A binder for this site on a luciferase-like monooxygenase faces a mixed chemical problem. The target presents a strand whose backbone can accept a hydrogen-bonding partner, and around it methionines and branched hydrocarbon side chains lie among histidines and carboxylates. The binder has to cover the nonpolar surface without stranding the polar groups.

The target sequence is: MVAVNAVAGETDEAAARRRAVAEASFQRLARGEAGTTPDVEEAIDELGGVPEPTPETLDPDEWPRAISGSPDTLAGLLDQLADRVGVEEVMIQHVVPDHETALDSHARIAAGVGLDGRA

The starting minibinder, of 71 residues, is: RRLRIFIFDPDDDDPELRRILRGNPKILSDEERRIVRRAFRRAARRAGEDEPPPYFENGDNVLYAYPRRRQ

In silico complex, binder last:
């Protein structure tokens, strides 16, 4: 099993805006701040800009702390991660500002890996 | 190939899981895998109370979701 921080969005760009929340949270934690997770706009302000979309192909020597993407992009990144480390199980840490964002990202991850949705 | 995907929203009630999830991608030890699977089984039991069951399954691909509580 390999663990990674990840979030999905409608597009690579929309997902990258969501990933700002995780990145800002990591910076807060590094400063010794425990607190509420920022919303997207707070996170972008704290980072000094919108994060760049995660590339569709990861460099073997560069492994981002957090990844993001559209359904297709993120599914491809998860496949690459699992293949590179030789595992069949991926655990995703979700760092998102609210319940609605969490459910939307879950549905998009499922769509990217070819799952229908709705249990 | 078959992937089993486990999605966890951060939960302040599980400090062991938070320690494992502190950000860097890593291959989990056997002990860490047991901690994650135990946390997932707890989430699945809670889903039977006020959250939906494991989110999706299609052939060999499985996604388990552990949505954050609304609070």
């Amino acid at each position: 099993m390999v663990a990674v921080n990840a979030v999905a969005g409608e597009t690579d760009e929309a997902a990258a805006r969501r990933r700002a929340v995780a990145e800002a949270s990591f910076q807060r934690l590094a400063r010794g701040e425990a607190g509420t997770t920022p919303d997207v706009e707070e996170a972008i302000d704290e980072l000094g800009g919108v994060p760049e979309p995660t590339p569709e192909t990861l460099d073997p020597d560069e492994w981002p702390r957090a990844i993001s993407g559209s359904p297709d992009t993120l599914a491809g990144l998860l496949d690459q991660l699992a293949d590179r480390v030789g595992v069949e199980e991926v655990m995703i840490q979700h760092v998102v500002p609210d319940h609605e964002t969490a459910l939307d990202s879950h549905a998009r991850i499922a769509a990217g890996v070819g799952l229908d949705g709705r249990a | 190939r078959r992937l089993r995907i486990f999605i966890f929203d951060p939960d302040d009630d599980d400090p062991e899981l938070r320690r494992i999830l502190r950000g860097n991608p890593k291959i989990l030890s056997d002990e860490e895998r047991r901690i994650v699977r135990r946390a997932f089984r707890r989430a699945a039991r809670r889903a039977g109370e006020d959250e939906p069951p494991p989110y999706f399954e299609n052939g060999d691909n499985v996604l388990y979701a552990y949505p954050r509580r609304r609070q």

The binder's first strand pairs with the target backbone from E88 to H94. Its helices and a connecting loop cover target M1 and M91, while its other strands lie against the target helix carrying H106. All structures and changes in binding described here come from a computational model and have not been measured. Each design is made by editing the reference, the best binder so far.

The first design changes Y to G at position 55, and predicted binding remains comparable. The tyrosine, on the second strand, rests against target H106 and A107, whereas glycine makes no lasting contact. The ring appears dispensable in this background.

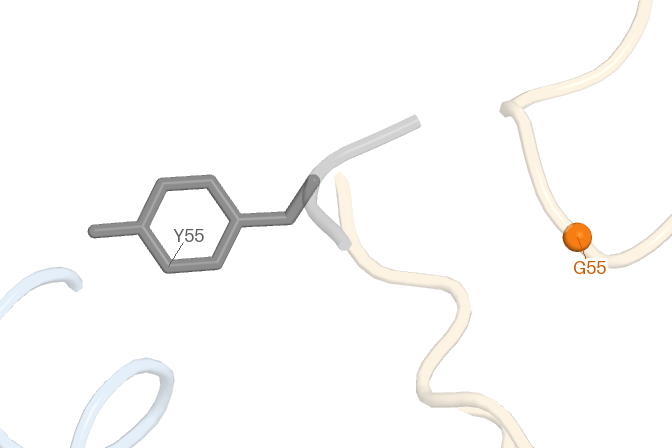
Y to G at position 55, with the old binder laid onto the new pose; in close-ups the old side chain is gray, the new one orange and any nearby target residues blue. These views use one predicted model apiece and draw its polar contacts as dashes; some don't hold up in repeat predictions, and the text doesn't count them.

With R to M at position 4, R to H at position 33 and N to L at position 58, computed affinity decreases. Both arginines form salt bridges with target E89 in the reference, and the asparagine hydrogen bonds to the backbone of target G114. Losing these polar partners may be the cause, but the design cannot be placed reliably on the target, so its contacts are unknown.

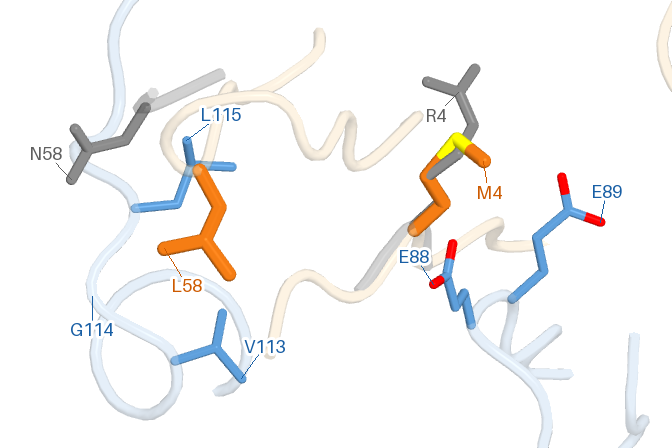
R to M at position 4 and N to L at position 58, with target E88, E89 and V113 to L115.

It seems that F to M at position 6 with L to T at position 21 is inconsequential for predicted binding. Methionine preserves the strand pairing but gives up the ring's packing against target M1 and E89. Threonine, in the first helix, still meets target M91 and Q93 and hydrogen bonds to the latter.

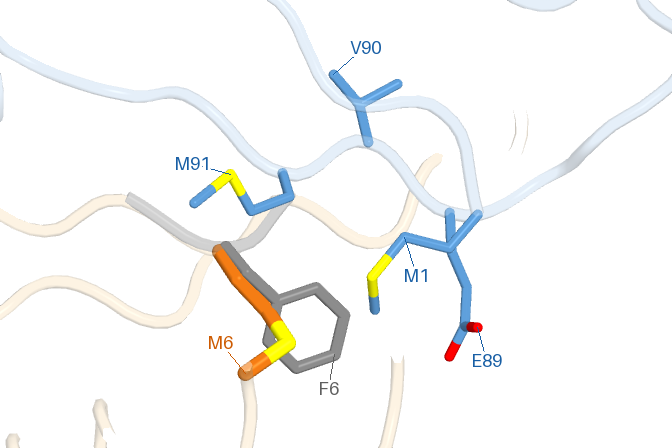
F to M at position 6, beside target M1, E89, V90 and M91.

After R to M at position 4 alone, modelled binding stays about the same. The salt bridge to target E89 disappears, while packing on that residue and the backbone bonds to target E88 and V90 survive. The earlier triple edit therefore probably suffers from position 33, position 58 or the combination.

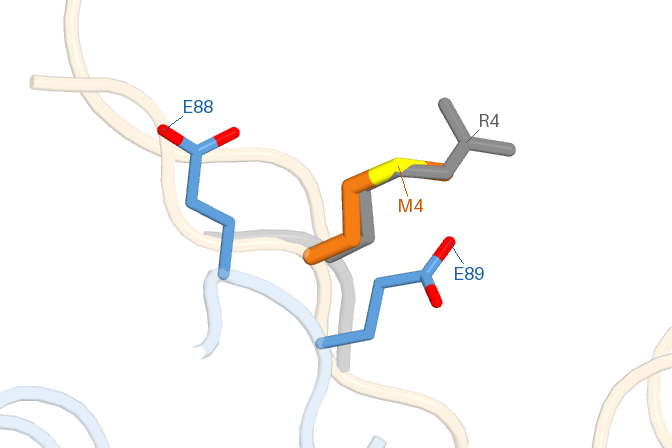
R to M at position 4, beside target E88 and E89.

The design with K to Y at position 26 matches the reference in predicted affinity. This loop residue holds target A3 backbone to backbone, which either amino acid can do.

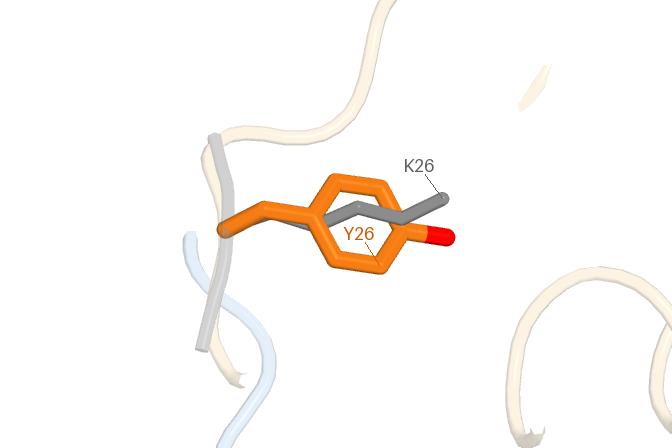
K to Y at position 26, with no target residue close enough to draw.

Combining D to H at position 9 with P to L at position 54 appears to matter little for computed binding. Just beyond the first strand, histidine trades the aspartate's hydrogen bond to target H94 for one to the backbone of target V96, perhaps an even exchange. Position 54 has no persistent contact in either form.

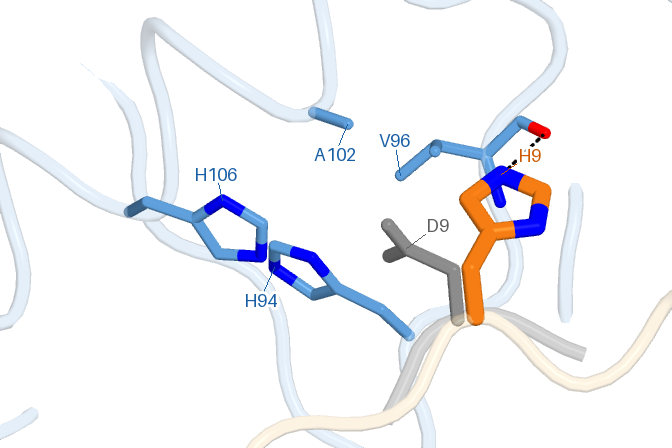
D to H at position 9, among target H94, V96, A102 and H106.

After F to Y at position 8 and R to Y at position 37, predicted binding improves, and this design becomes the reference. Position 8 keeps its strand pairing and its contact with target M91. In the second helix, binder Y37 replaces a salt bridge to target E89 with a hydrogen bond and lies against both target M1 and E89. Tyrosine suits such a boundary, offering a ring to the methionine and a hydroxyl to the carboxylate, although the gain cannot be assigned to either edit alone.

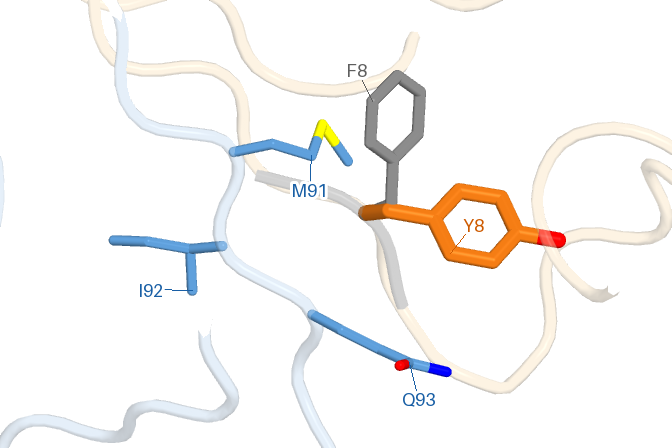
F to Y at position 8, beside target M91, I92 and Q93.

With R to S at position 18, computed affinity increases, and the edit is carried forward. Neither residue at this first-helix position steadily touches the target, and the contacts do not explain the gain.

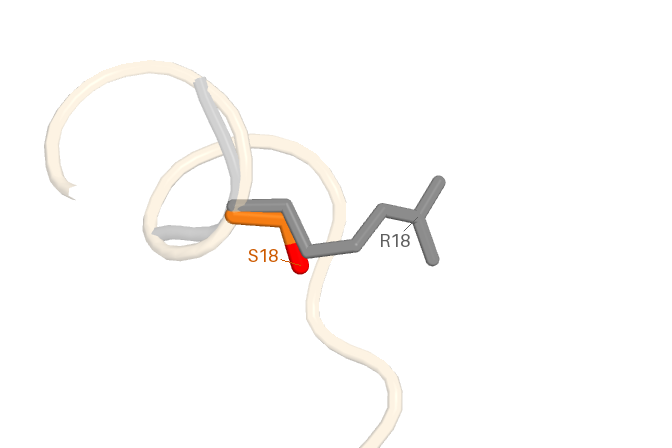
R to S at position 18, with no target residue in drawing range.

Placing F to L at position 6 and L to A at position 28 in the reference seems strongly unfavorable to predicted binding. Binder L6 still reaches target M1 and M91. Binder A28 retains its backbone bond and packing with target M1 but no longer covers target A3. Shrinking two side chains around the same methionine plausibly leaves this patch underfilled.

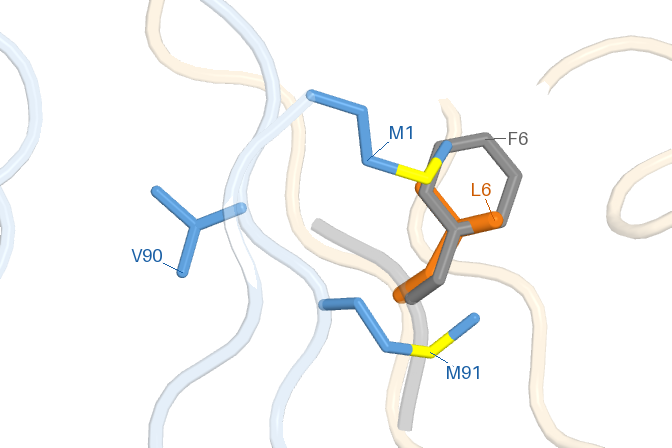
F to L at position 6, beside target M1, V90 and M91.

After F to A at position 6 and D to V at position 9, modelled binding deteriorates sharply. Alanine maintains the strand pairing but loses target M1 and M91. Binder D9 hydrogen bonds to target H94 and H106 in this reference, whereas valine only grazes target H94 and A102. Nonpolar cover and polar pairing go together, and either loss may contribute.

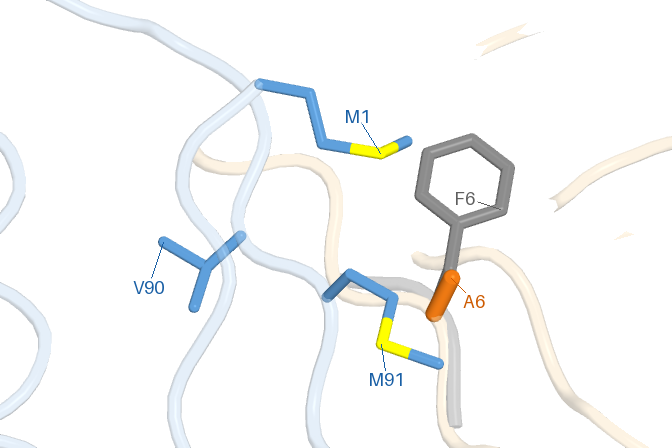
F to A at position 6, with target M1, V90 and M91.

The design with only F to Y at position 6 has lower predicted affinity than the reference. The ring keeps its contacts with target M1 and M91, but binder D9 loses both histidine hydrogen bonds and binder P10 leaves target V96. The added hydroxyl may shift how the end of the strand sits.

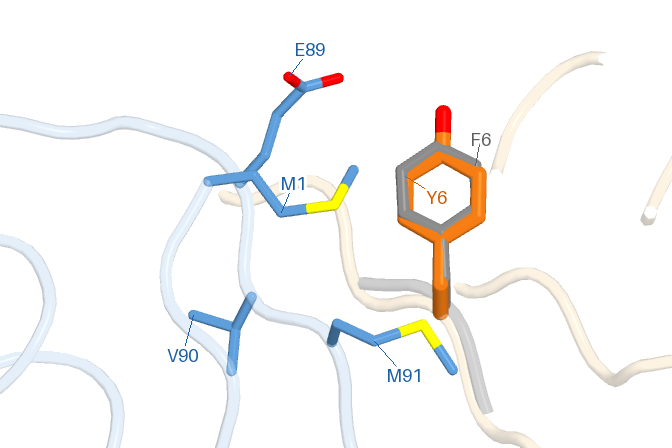
F to Y at position 6, beside target M1, E89, V90 and M91.

It seems that E to D at position 51 is unfavorable to computed binding. Neither acid makes lasting contact from this loop. Binder L3 and I7 lose their packing on target L78 and I109, respectively, which suggests an indirect effect.

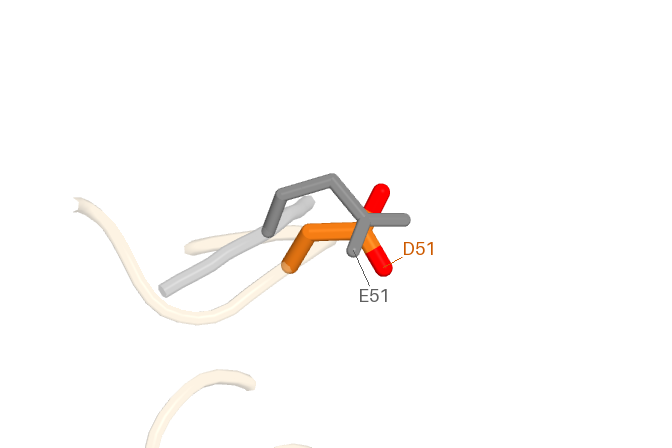
E to D at position 51, with no target residue near enough to show.

After Y to F at position 8, D to V at position 9 and I to L at position 35, predicted binding weakens. Position 8 keeps its contacts, and position 35 stays off the interface. Valine touches target H94 but cannot hydrogen bond to it or to target H106 as aspartate does, a plausible cost that this design does not isolate.

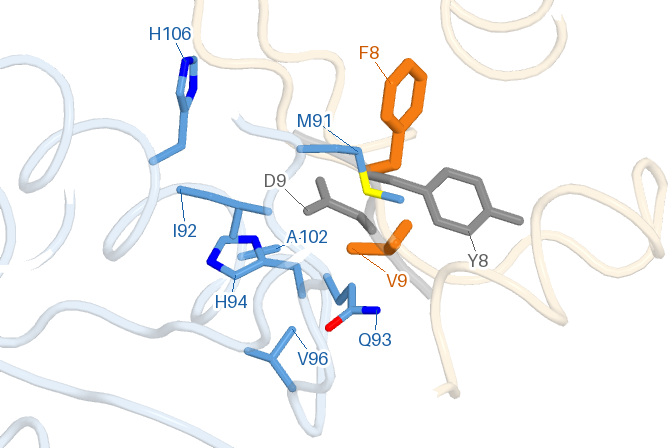
Y to F at position 8 and D to V at position 9, with target M91 to H94, V96, A102 and H106.

With L to I at position 3, L to P at position 21 and F to D at position 56, expected affinity falls. Isoleucine loses target D79. Proline gives up packing on target M91 and Q93, making a backbone hydrogen bond to the latter instead. Aspartate leaves the surface at target A110 and G114 that phenylalanine covers. Packing thins at all three sites, and any could be responsible.

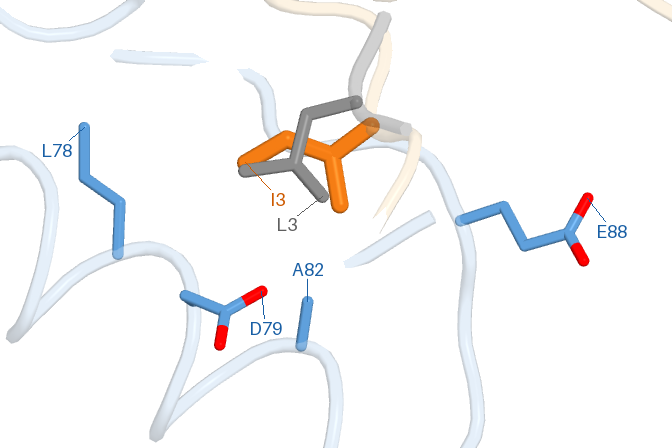
L to I at position 3, among target L78, D79, A82 and E88.

Together, Y to A at position 55 and N to E at position 61 appear unfavorable to modelled binding. Alanine loses the ring's contacts with target H106 and A110. Glutamate forfeits the asparagine's hydrogen bond to the backbone of target V113 and merely brushes that region. Since glycine is tolerated at position 55, suspicion falls on position 61, though the glycine result comes from an earlier reference.

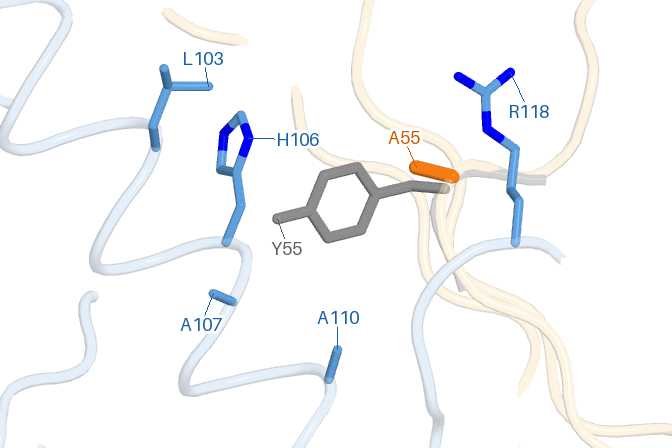
Y to A at position 55, with target L103, H106, A107, A110 and R118.

After F to Y at position 6, A to L at position 47 and P to E at position 53, predicted binding improves, and all three edits enter the reference. Binder Y6 keeps the phenylalanine's contacts, positions 47 and 53 make no steady ones, and binder R4 regains its salt bridge to target E89. Because the tyrosine edit alone fares worse, one or both of its companions probably help, perhaps through the binder's own fold.

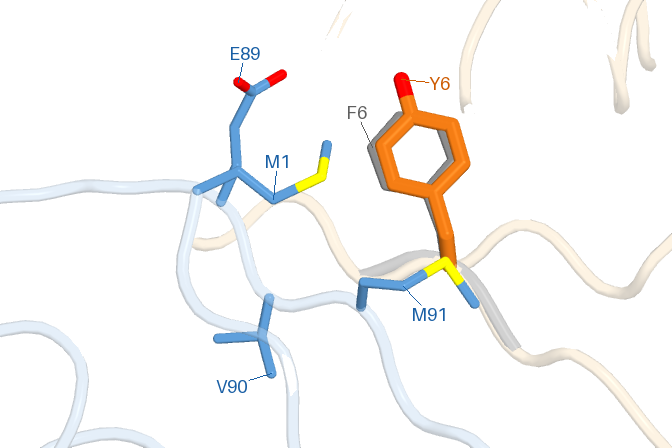
F to Y at position 6, with target M1, E89, V90 and M91.

With I to F at position 27 and L to Y at position 28, computed affinity drops steeply. In the reference, the isoleucine meets target V85 and the leucine fits against target M1 and A3. Two aromatic rings may be too bulky here, but the design's placement is too uncertain to confirm this.

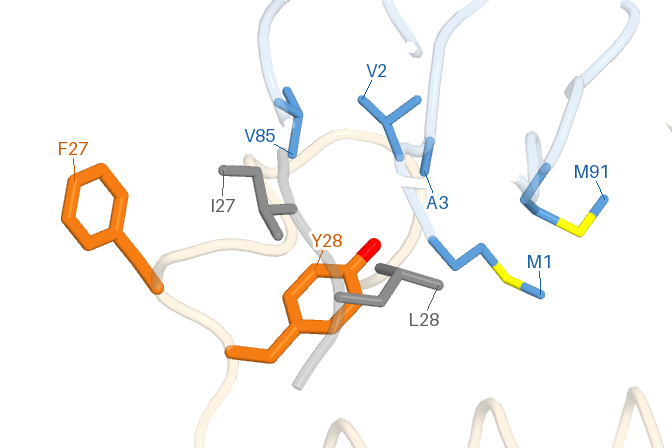
I to F at position 27 and L to Y at position 28, laid onto the reference pose beside target M1, V2, A3, V85 and M91.

It seems that D to E at position 9 with V to T at position 36 is strongly unfavorable to predicted binding. Glutamate keeps the charge and touches target H94, yet loses the hydrogen bonds to both histidines, suggesting that length matters. Threonine, in the second helix, keeps target M1 but loses target M91 and brings a hydroxyl to a nonpolar patch. The two effects cannot be separated.

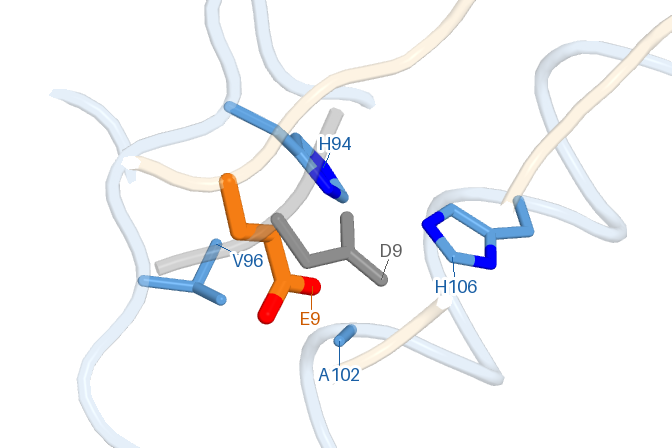
D to E at position 9, among target H94, V96, A102 and H106.

The best design overall carries F to Y at positions 6 and 8, R to S at position 18, R to Y at position 37, A to L at position 47 and P to E at position 53. It is predicted to bind far better than the start, with a confidently modelled interface.

Its sequence is: RRLRIYIYDPDDDDPELSRILRGNPKILSDEERRIVYRAFRRAARRLGEDEPEPYFENGDNVLYAYPRRRQ

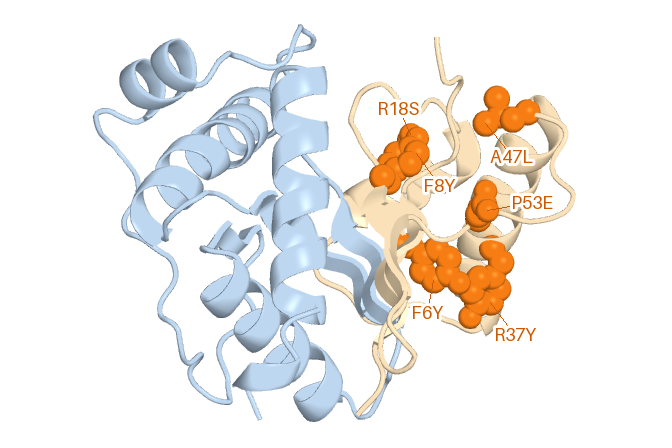
The final complex, with the target pale blue, the binder pale orange and side chains that differ from the start as orange spheres.

The predictions favor a binder whose positions 4, 6 and 8 pair with the target backbone from E88 to H94, with nonpolar cover over target M1 and M91. That cover comes from an aromatic ring at position 6, leucine at 28 and valine at 36, joined by a tyrosine at 37 that also hydrogen bonds to target E89. They favor a short acid at position 9 for target H94 and H106 and, more tentatively, a nonpolar ring at 56 and a hydrogen-bond donor at 61 near target V113.

Positions 4, 26 and 55 tolerate the single edits made in the starting binder. Designs that shrink positions 6 and 28 together, enlarge 27 and 28 together, or include valine or glutamate at 9 are all predicted to bind less well. Positions away from the interface also move the predictions in both directions, so even a conservative edit is best judged in the sequence that will carry it.